Our starting design is a minibinder of 93 residues, set against an EthD domain-containing protein from Colletotrichum. Every structure and every judgment about binding here comes from computation, and none from experiment.

The target sequence, possibly one domain of the protein: MAYRLLLFLYRKDGITHAEFRDHYEYIHIPLTRELTGSLFPSLHARRYIERSPDGGANVLVGDKSAAGDECDAVVEIAFRDEEAARAFFAATNNGEVEDRLRKDTAHFLDRERMRVVKIGESFETRRDD

The starting binder: MSEAKREVIEFIFRALRKFVKYYDGEDAEEIARIALKSFAEMYKKQFGKADEEFVSGLRKEKDKFVKEYEKINGKKAKVLKRLLDKIIEELKQ

Here is the predicted structure of the unmutated complex.
Amino acid sequence: MAYRLLLFLYRKDGITHAEFRDHYEYIHIPLTRELTGSLFPSLHARRYIERSPDGGANVLVGDKSAAGDECDAVVEIAFRDEEAARAFFAATNNGEVEDRLRKDTAHFLDRERMRVVKIGESFETRRDD
Amino acid sequence: MSEAKREVIEFIFRALRKFVKYYDGEDAEEIARIALKSFAEMYKKQFGKADEEFVSGLRKEKDKFVKEYEKINGKKAKVLKRLLDKIIEELKQ
């Protein structure tokens, strides 16, 4: 039974969305993979919210006046089961690994605004073409 | 050289410039090694073995980066040059 999380991530003050993305993709993810090895999630999907020229989210529907409050990325993390997830959290919320990951996130991520939720039931419908 | 390949070179060196700004000492060498290894893995997965045009472009950007950075931190620049040289050889295989 897969264990799946959804993360809402915000860039730290003083950097651009592109700087946030570059750091996450080319520094933080490789670092996390190295530090966790086989405990790394079976899926780590980063979805970066598109930005308008003024830096706010490209809101297609809804209240565009709040575009500056939208997160920079929505991330799905999946593990094969709850035991795998607990092992990952134990490894990353402890000791030197935690210290190194926190040091790195301080360069690009606003941890005060970060939200993490557990995905419950998931359903999908696809067109039958 | 394709736009996708040129973009990869631009991204990794942009990341390396950020990295040298934020990390020092033994952490700097380790983080650079991890990032460059990930770069090589991603490149080969997407494009296969690097051709001479890509290697030449990457080597040119490496030489510019190392020369510029030697003025700021010669010890770290030597480490980065060594790591980049190793990755370039790996990409050719």

Two binder helices lie against a largely helical patch of the target. On the first, Phe11 and Ala15 rest on the target's Tyr26, and Arg14 pairs with its Asp22. In the loop that follows, Tyr23 hydrogen-bonds to the target's Asp104. The second helix covers the target's Pro30 and Leu31, with salt bridges on either side. We make each swap in the best binder so far, which we call the template.

## Phe11 to Leu

When Phe11 to Leu is applied, contact with the target should persist about unchanged. The phenylalanine lies against the target's Tyr26, while the smaller leucine cannot be placed reliably. The aromatic ring may be dispensable, but we keep the template.

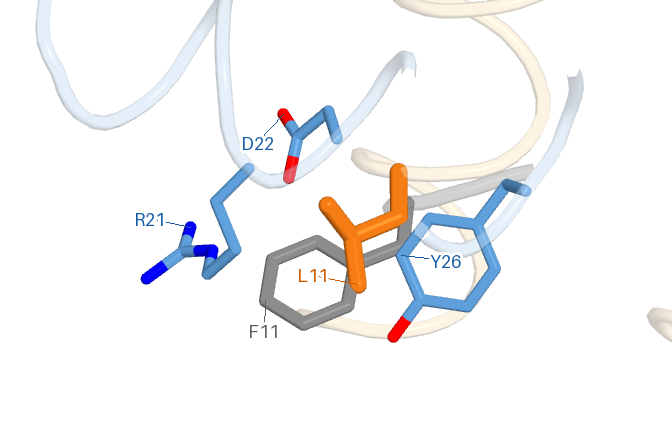
Phe11 to Leu, with the old side chain gray, the new one orange, and the target's Arg21, Asp22 and Tyr26 blue. Only one of the repeated predictions is pictured each time, with dashes for its possible hydrogen bonds; the text follows the consensus of the predictions, so the two can differ.

## Ile34 to His

The Ile34 to His design is predicted to associate less readily than the template. On the second helix, isoleucine nestles against the target's Pro30, Leu31 and Glu34. Histidine's position is uncertain, but a polar ring plausibly suits this mostly greasy spot less well.

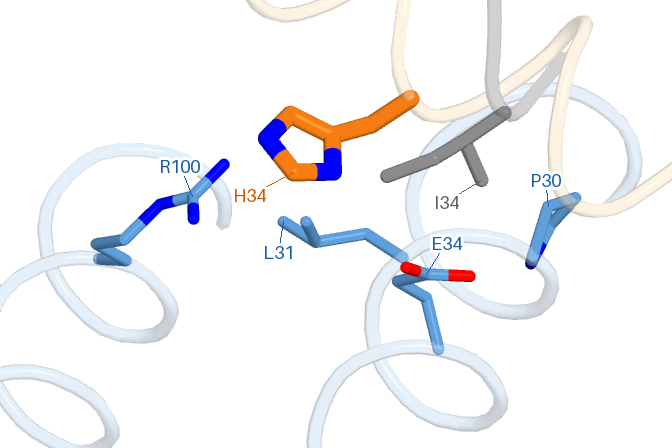
Ile34 to His, beside the target's Pro30, Leu31, Glu34 and Arg100.

## Glu30 to Leu

If we introduce Glu30 to Leu, we expect to see looser binding. The glutamate forms a salt bridge with the target's Arg100. We have no dependable placement for leucine, but it has no charge to offer that arginine, which may explain the loss.

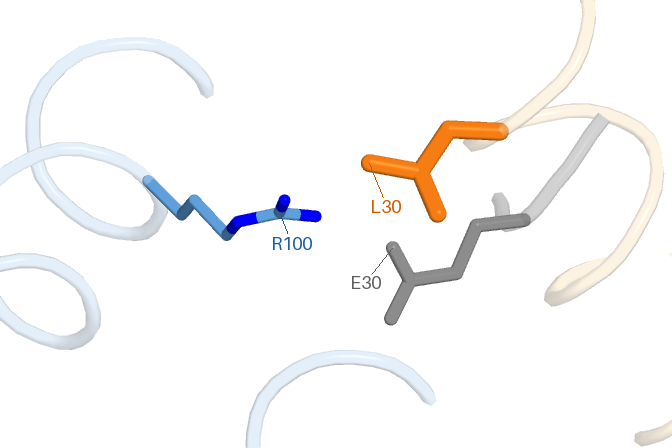
Glu30 to Leu, beside the target's Arg100.

## Lys18 to Leu

When we swap Lys18 to Leu, contact with the target should strengthen. From the first helix, lysine hydrogen-bonds to the backbone of the target's Glu19 and leans on its His23. Leucine gives up the hydrogen bond but fits against the target's Asp22, His23 and Ile27. Broader nonpolar packing seems to be worth more here, and this design becomes the template.

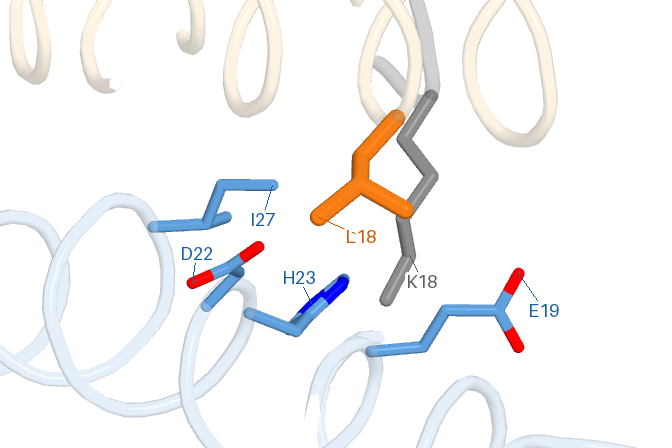
Lys18 to Leu, with the target's Glu19, Asp22, His23 and Ile27.

## Tyr22 to Glu

With Tyr22 to Glu, the binder is expected to associate less readily than our new template. Both side chains touch the target's His107, and the binder's Lys37 even gains a salt bridge to the target's Glu34. Perhaps a carboxylate makes a poorer packing surface than a broad ring.

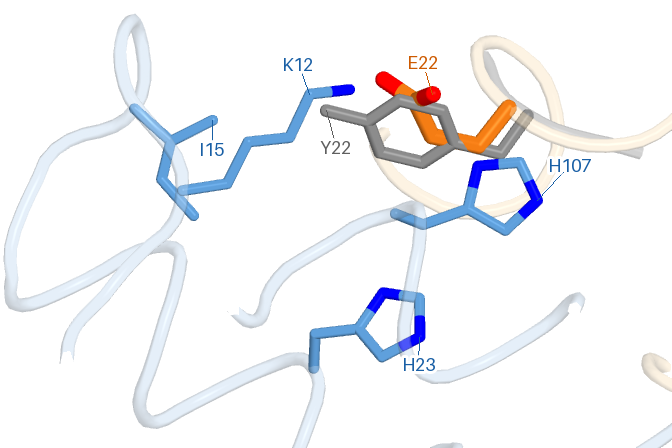
Tyr22 to Glu, with the target's Lys12, Ile15, His23 and His107.

## Ile34 to Asn

If we introduce Ile34 to Asn, the prediction is much looser binding. We cannot say where asparagine settles, but its short polar amide is probably a poor substitute for the hydrocarbon covering the target's Pro30 and Leu31.

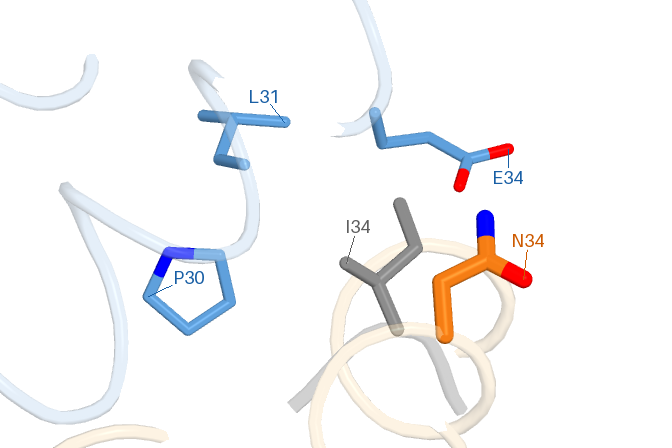
Ile34 to Asn, laid onto the earlier design's pose, with the target's Pro30, Leu31 and Glu34.

## Glu30 to Gln

When Glu30 to Gln is applied, the hold on the target should weaken. Glutamine still reaches the target's Arg100, but a neutral hydrogen bond replaces the salt bridge. The shape is nearly the same, so this result, taken with leucine's, suggests that the charge itself matters.

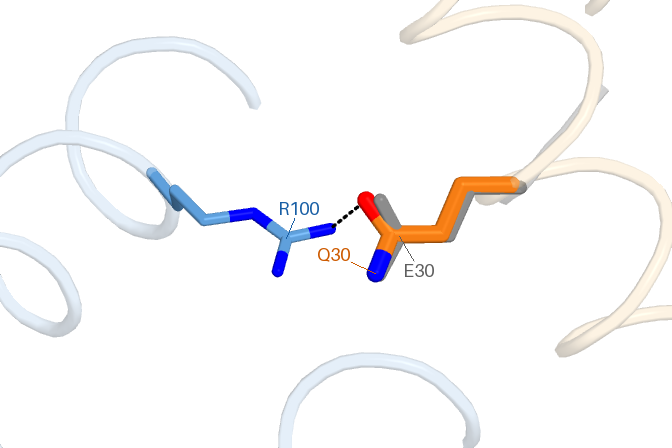
Glu30 to Gln, beside the target's Arg100.

## Ile31 to Tyr

The Ile31 to Tyr design is modelled as associating less readily than the template. Old and new side chains both rest on the target's Leu31, so the contacts alone do not explain this. The larger ring may be awkward to accommodate.

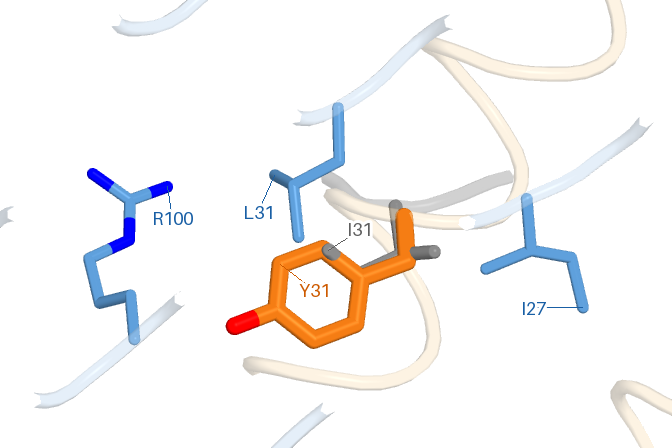
Ile31 to Tyr, with the target's Ile27, Leu31 and Arg100.

## Ile34 to Leu

If we swap Ile34 to Leu, we expect far looser binding. Isoleucine's fit against the target's Pro30, Leu31 and Glu34 gives way to an uncertain placement. Notice that these side chains are equal in size and similarly greasy, but branch at different carbons. We can infer that this site is sensitive to shape.

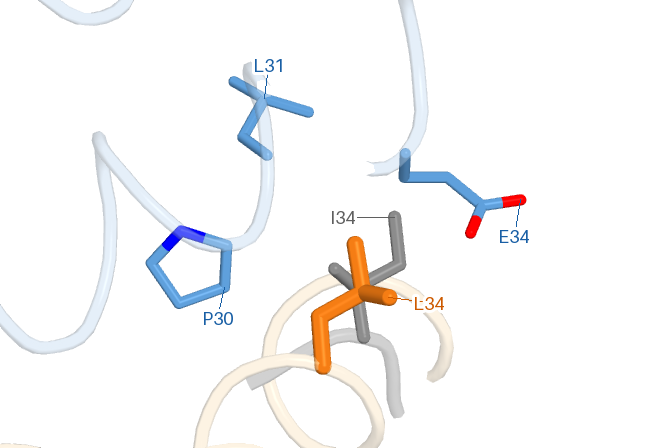
Ile34 to Leu, with the target's Pro30, Leu31 and Glu34.

## Asp27 to Ile

With Asp27 to Ile applied, contact with the target should weaken. Early in the second helix, aspartate forms a salt bridge with the target's Lys103. Isoleucine loses that and only grazes the target's Arg100, apparently too little to compensate.

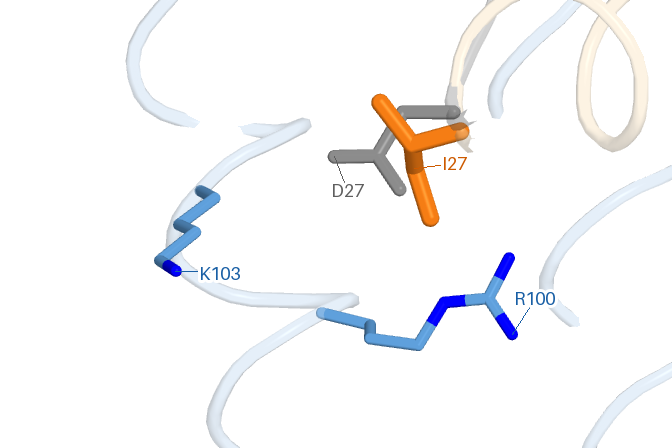
Asp27 to Ile, with the target's Arg100 and Lys103.

## Asp27 to Arg

The Asp27 to Arg design is predicted to associate about as readily as the template. The salt bridge goes again, but arginine lies against the target's Arg100 despite their like charges, and the binder's Tyr22 picks up the target's His23. Added packing may offset the lost bridge. We keep aspartate.

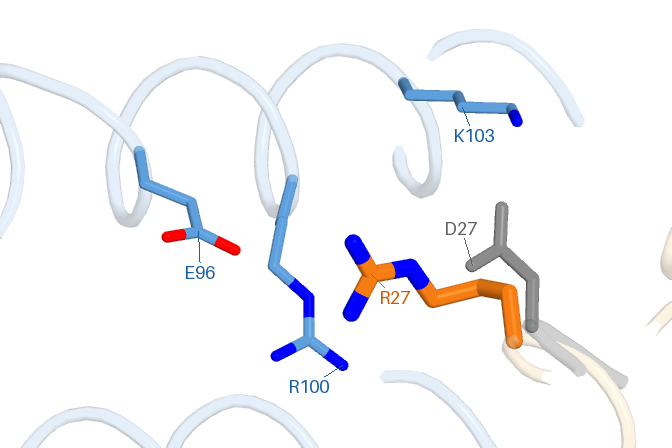
Asp27 to Arg, with the target's Glu96, Arg100 and Lys103.

## Tyr22 to Ile

If we introduce Tyr22 to Ile, we expect binding to hold roughly steady. Isoleucine meets the target's His107 as tyrosine does, suggesting that a substantial nonpolar surface can serve without being aromatic. Tyrosine stays in the template.

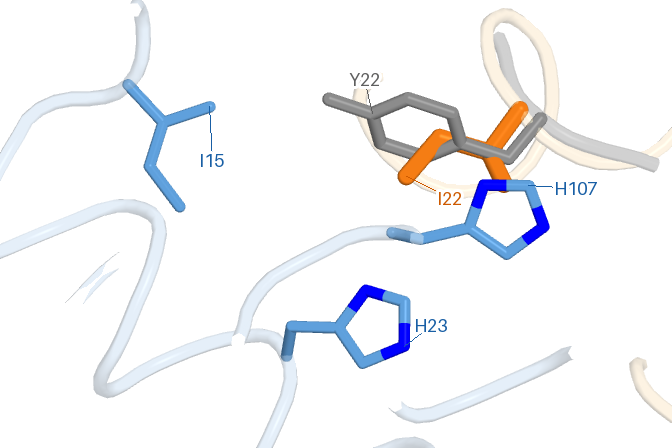
Tyr22 to Ile, with the target's Ile15, His23 and His107.

## Lys21 to Ile

When Lys21 to Ile is applied, binding should weaken. Neither side chain makes lasting contact with the target from this spot on the first helix, so the contacts leave the result unexplained.

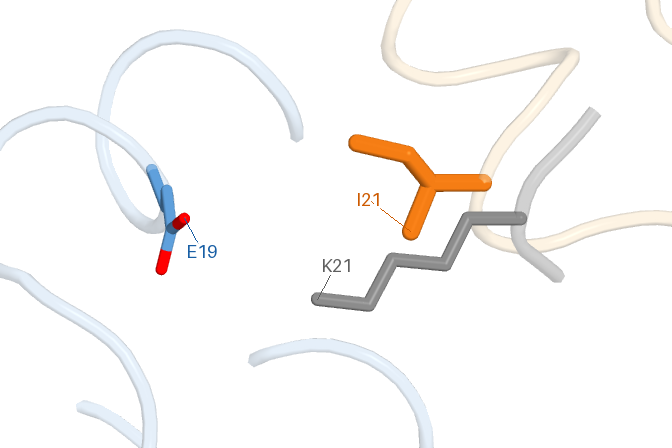
Lys21 to Ile, with the target's Glu19.

## Ser38 to Met

The Ser38 to Met design should associate about as readily as the template. Serine touches the target's Pro30, and methionine extends to its Ile29 and Arg33 too. The binder's Ala35 also meets that proline, and its Glu41 regains the starting design's salt bridge to the target's Arg33. But the binder's Ile31 comes away from the target's Leu31. The gains and the loss seem to cancel, and serine stays.

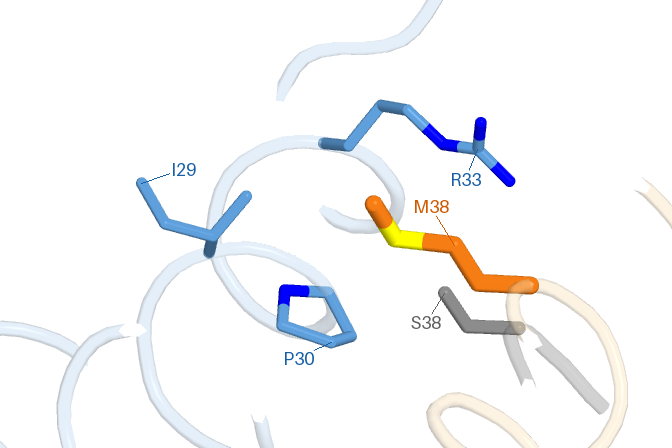
Ser38 to Met, with the target's Ile29, Pro30 and Arg33.

## Tyr22 to Ala

If we trim Tyr22 to Ala, looser binding is predicted. Alanine still touches the target's His107 and adds a backbone hydrogen bond to it. Set beside glutamate and isoleucine, this suggests that the position benefits from nonpolar bulk.

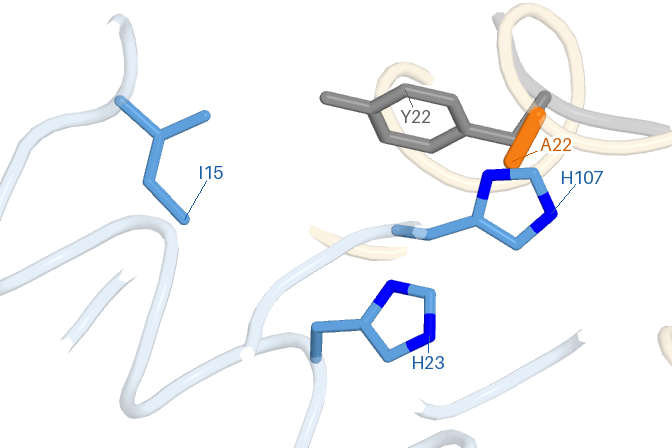
Tyr22 to Ala, with the target's Ile15, His23 and His107.

## Ile34 to Tyr

When we apply Ile34 to Tyr, contact with the target should weaken sharply. Tyrosine has no reliable placement. Its large ring may simply not fit where the compact isoleucine meets the target's Pro30 and Leu31.

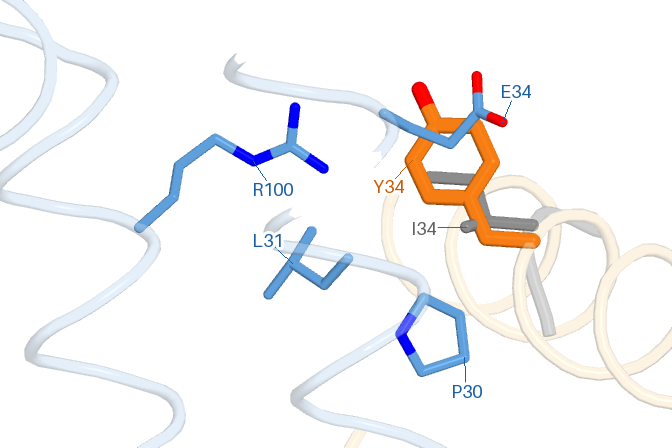
Ile34 to Tyr, with the target's Pro30, Leu31, Glu34 and Arg100.

## Ile34 to Arg

The Ile34 to Arg design is computed to associate less readily than the template. The binder sits differently, and arginine keeps no consistent contact with the target. A long, charged side chain seems unable to take over isoleucine's packing.

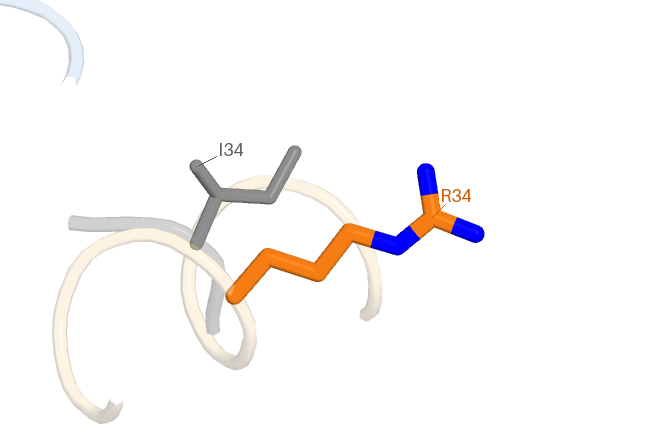
Ile34 to Arg, with the old binder laid onto the new pose and no target residue near enough to draw.

## Phe19 to Ile

If we introduce Phe19 to Ile, we expect to see much tighter binding. Both side chains reach from the first helix to the target's Ile27, and the new contacts appear elsewhere. The binder's Tyr22 now touches the target's His23 and hydrogen-bonds to the backbone of its His107, while the binder's Lys37 forms a salt bridge with the target's Glu34. The smaller side chain may let the helices settle more snugly. This becomes the template, with Leu18 carried along.

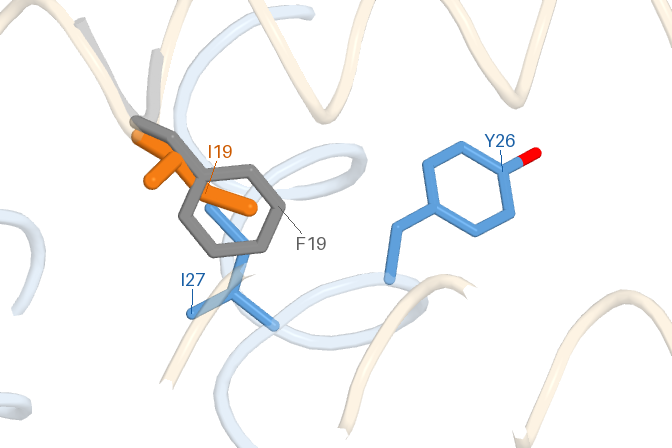
Phe19 to Ile, with the target's Tyr26 and Ile27.

## Phe11 to Ala

When Phe11 to Ala is applied, contact with the target should strengthen. Alanine still meets the target's Tyr26, though the bridge from the binder's Lys37 to the target's Glu34 is lost. Leucine made little difference on an earlier template, so perhaps it takes a much smaller side chain to give that tyrosine room. We keep the swap.

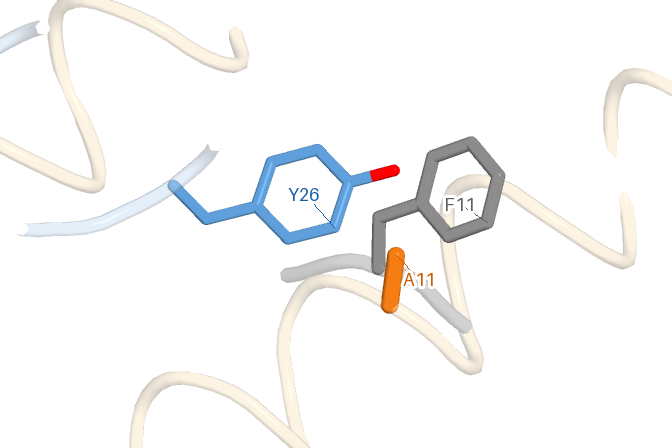
Phe11 to Ala, beside the target's Tyr26.

## What this target wants

The best design overall combines Lys18 to Leu, Phe19 to Ile and Phe11 to Ala. It is predicted to bind far better than the starting design, and its interface is modelled with confidence.

Its sequence: MSEAKREVIEAIFRALRLIVKYYDGEDAEEIARIALKSFAEMYKKQFGKADEEFVSGLRKEKDKFVKEYEKINGKKAKVLKRLLDKIIEELKQ

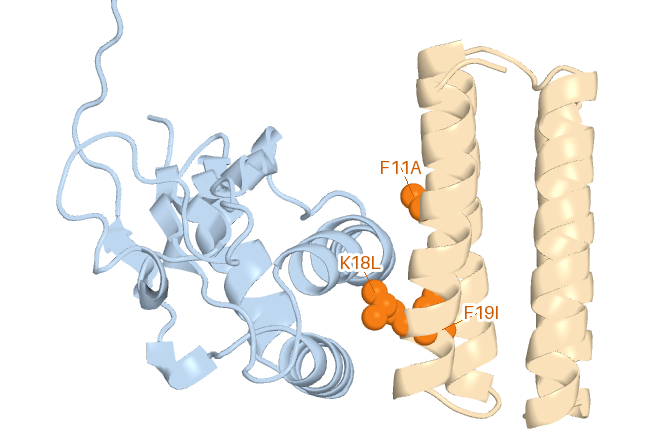
The whole final complex, with the target pale blue, the binder pale orange, and side chains that differ from the start as orange spheres.

On the binder's first helix, the predictions favor compact nonpolar side chains: alanine at 11 against the target's Tyr26, and leucine at 18 and isoleucine at 19 around its Ile27. Binder position 22, facing the target's His107, does better with tyrosine or isoleucine than with alanine or glutamate.

On the second helix, they favor isoleucine at 31 and especially at 34, over the target's Pro30 and Leu31, and a negative charge at binder position 30 facing the target's Arg100. There is more freedom at binder position 27, which takes aspartate or arginine, and at 38, which takes serine or methionine. The binder's Arg14, Tyr23 and Glu41 make polar links to the target's Asp22, Asp104 and Arg33, respectively, though no swap tests them.

The predictions argue against tyrosine at binder position 31, against trading the charges at 21, 27 or 30 for greasy side chains, and above all against replacing the binder's Ile34, even with something as similar as leucine.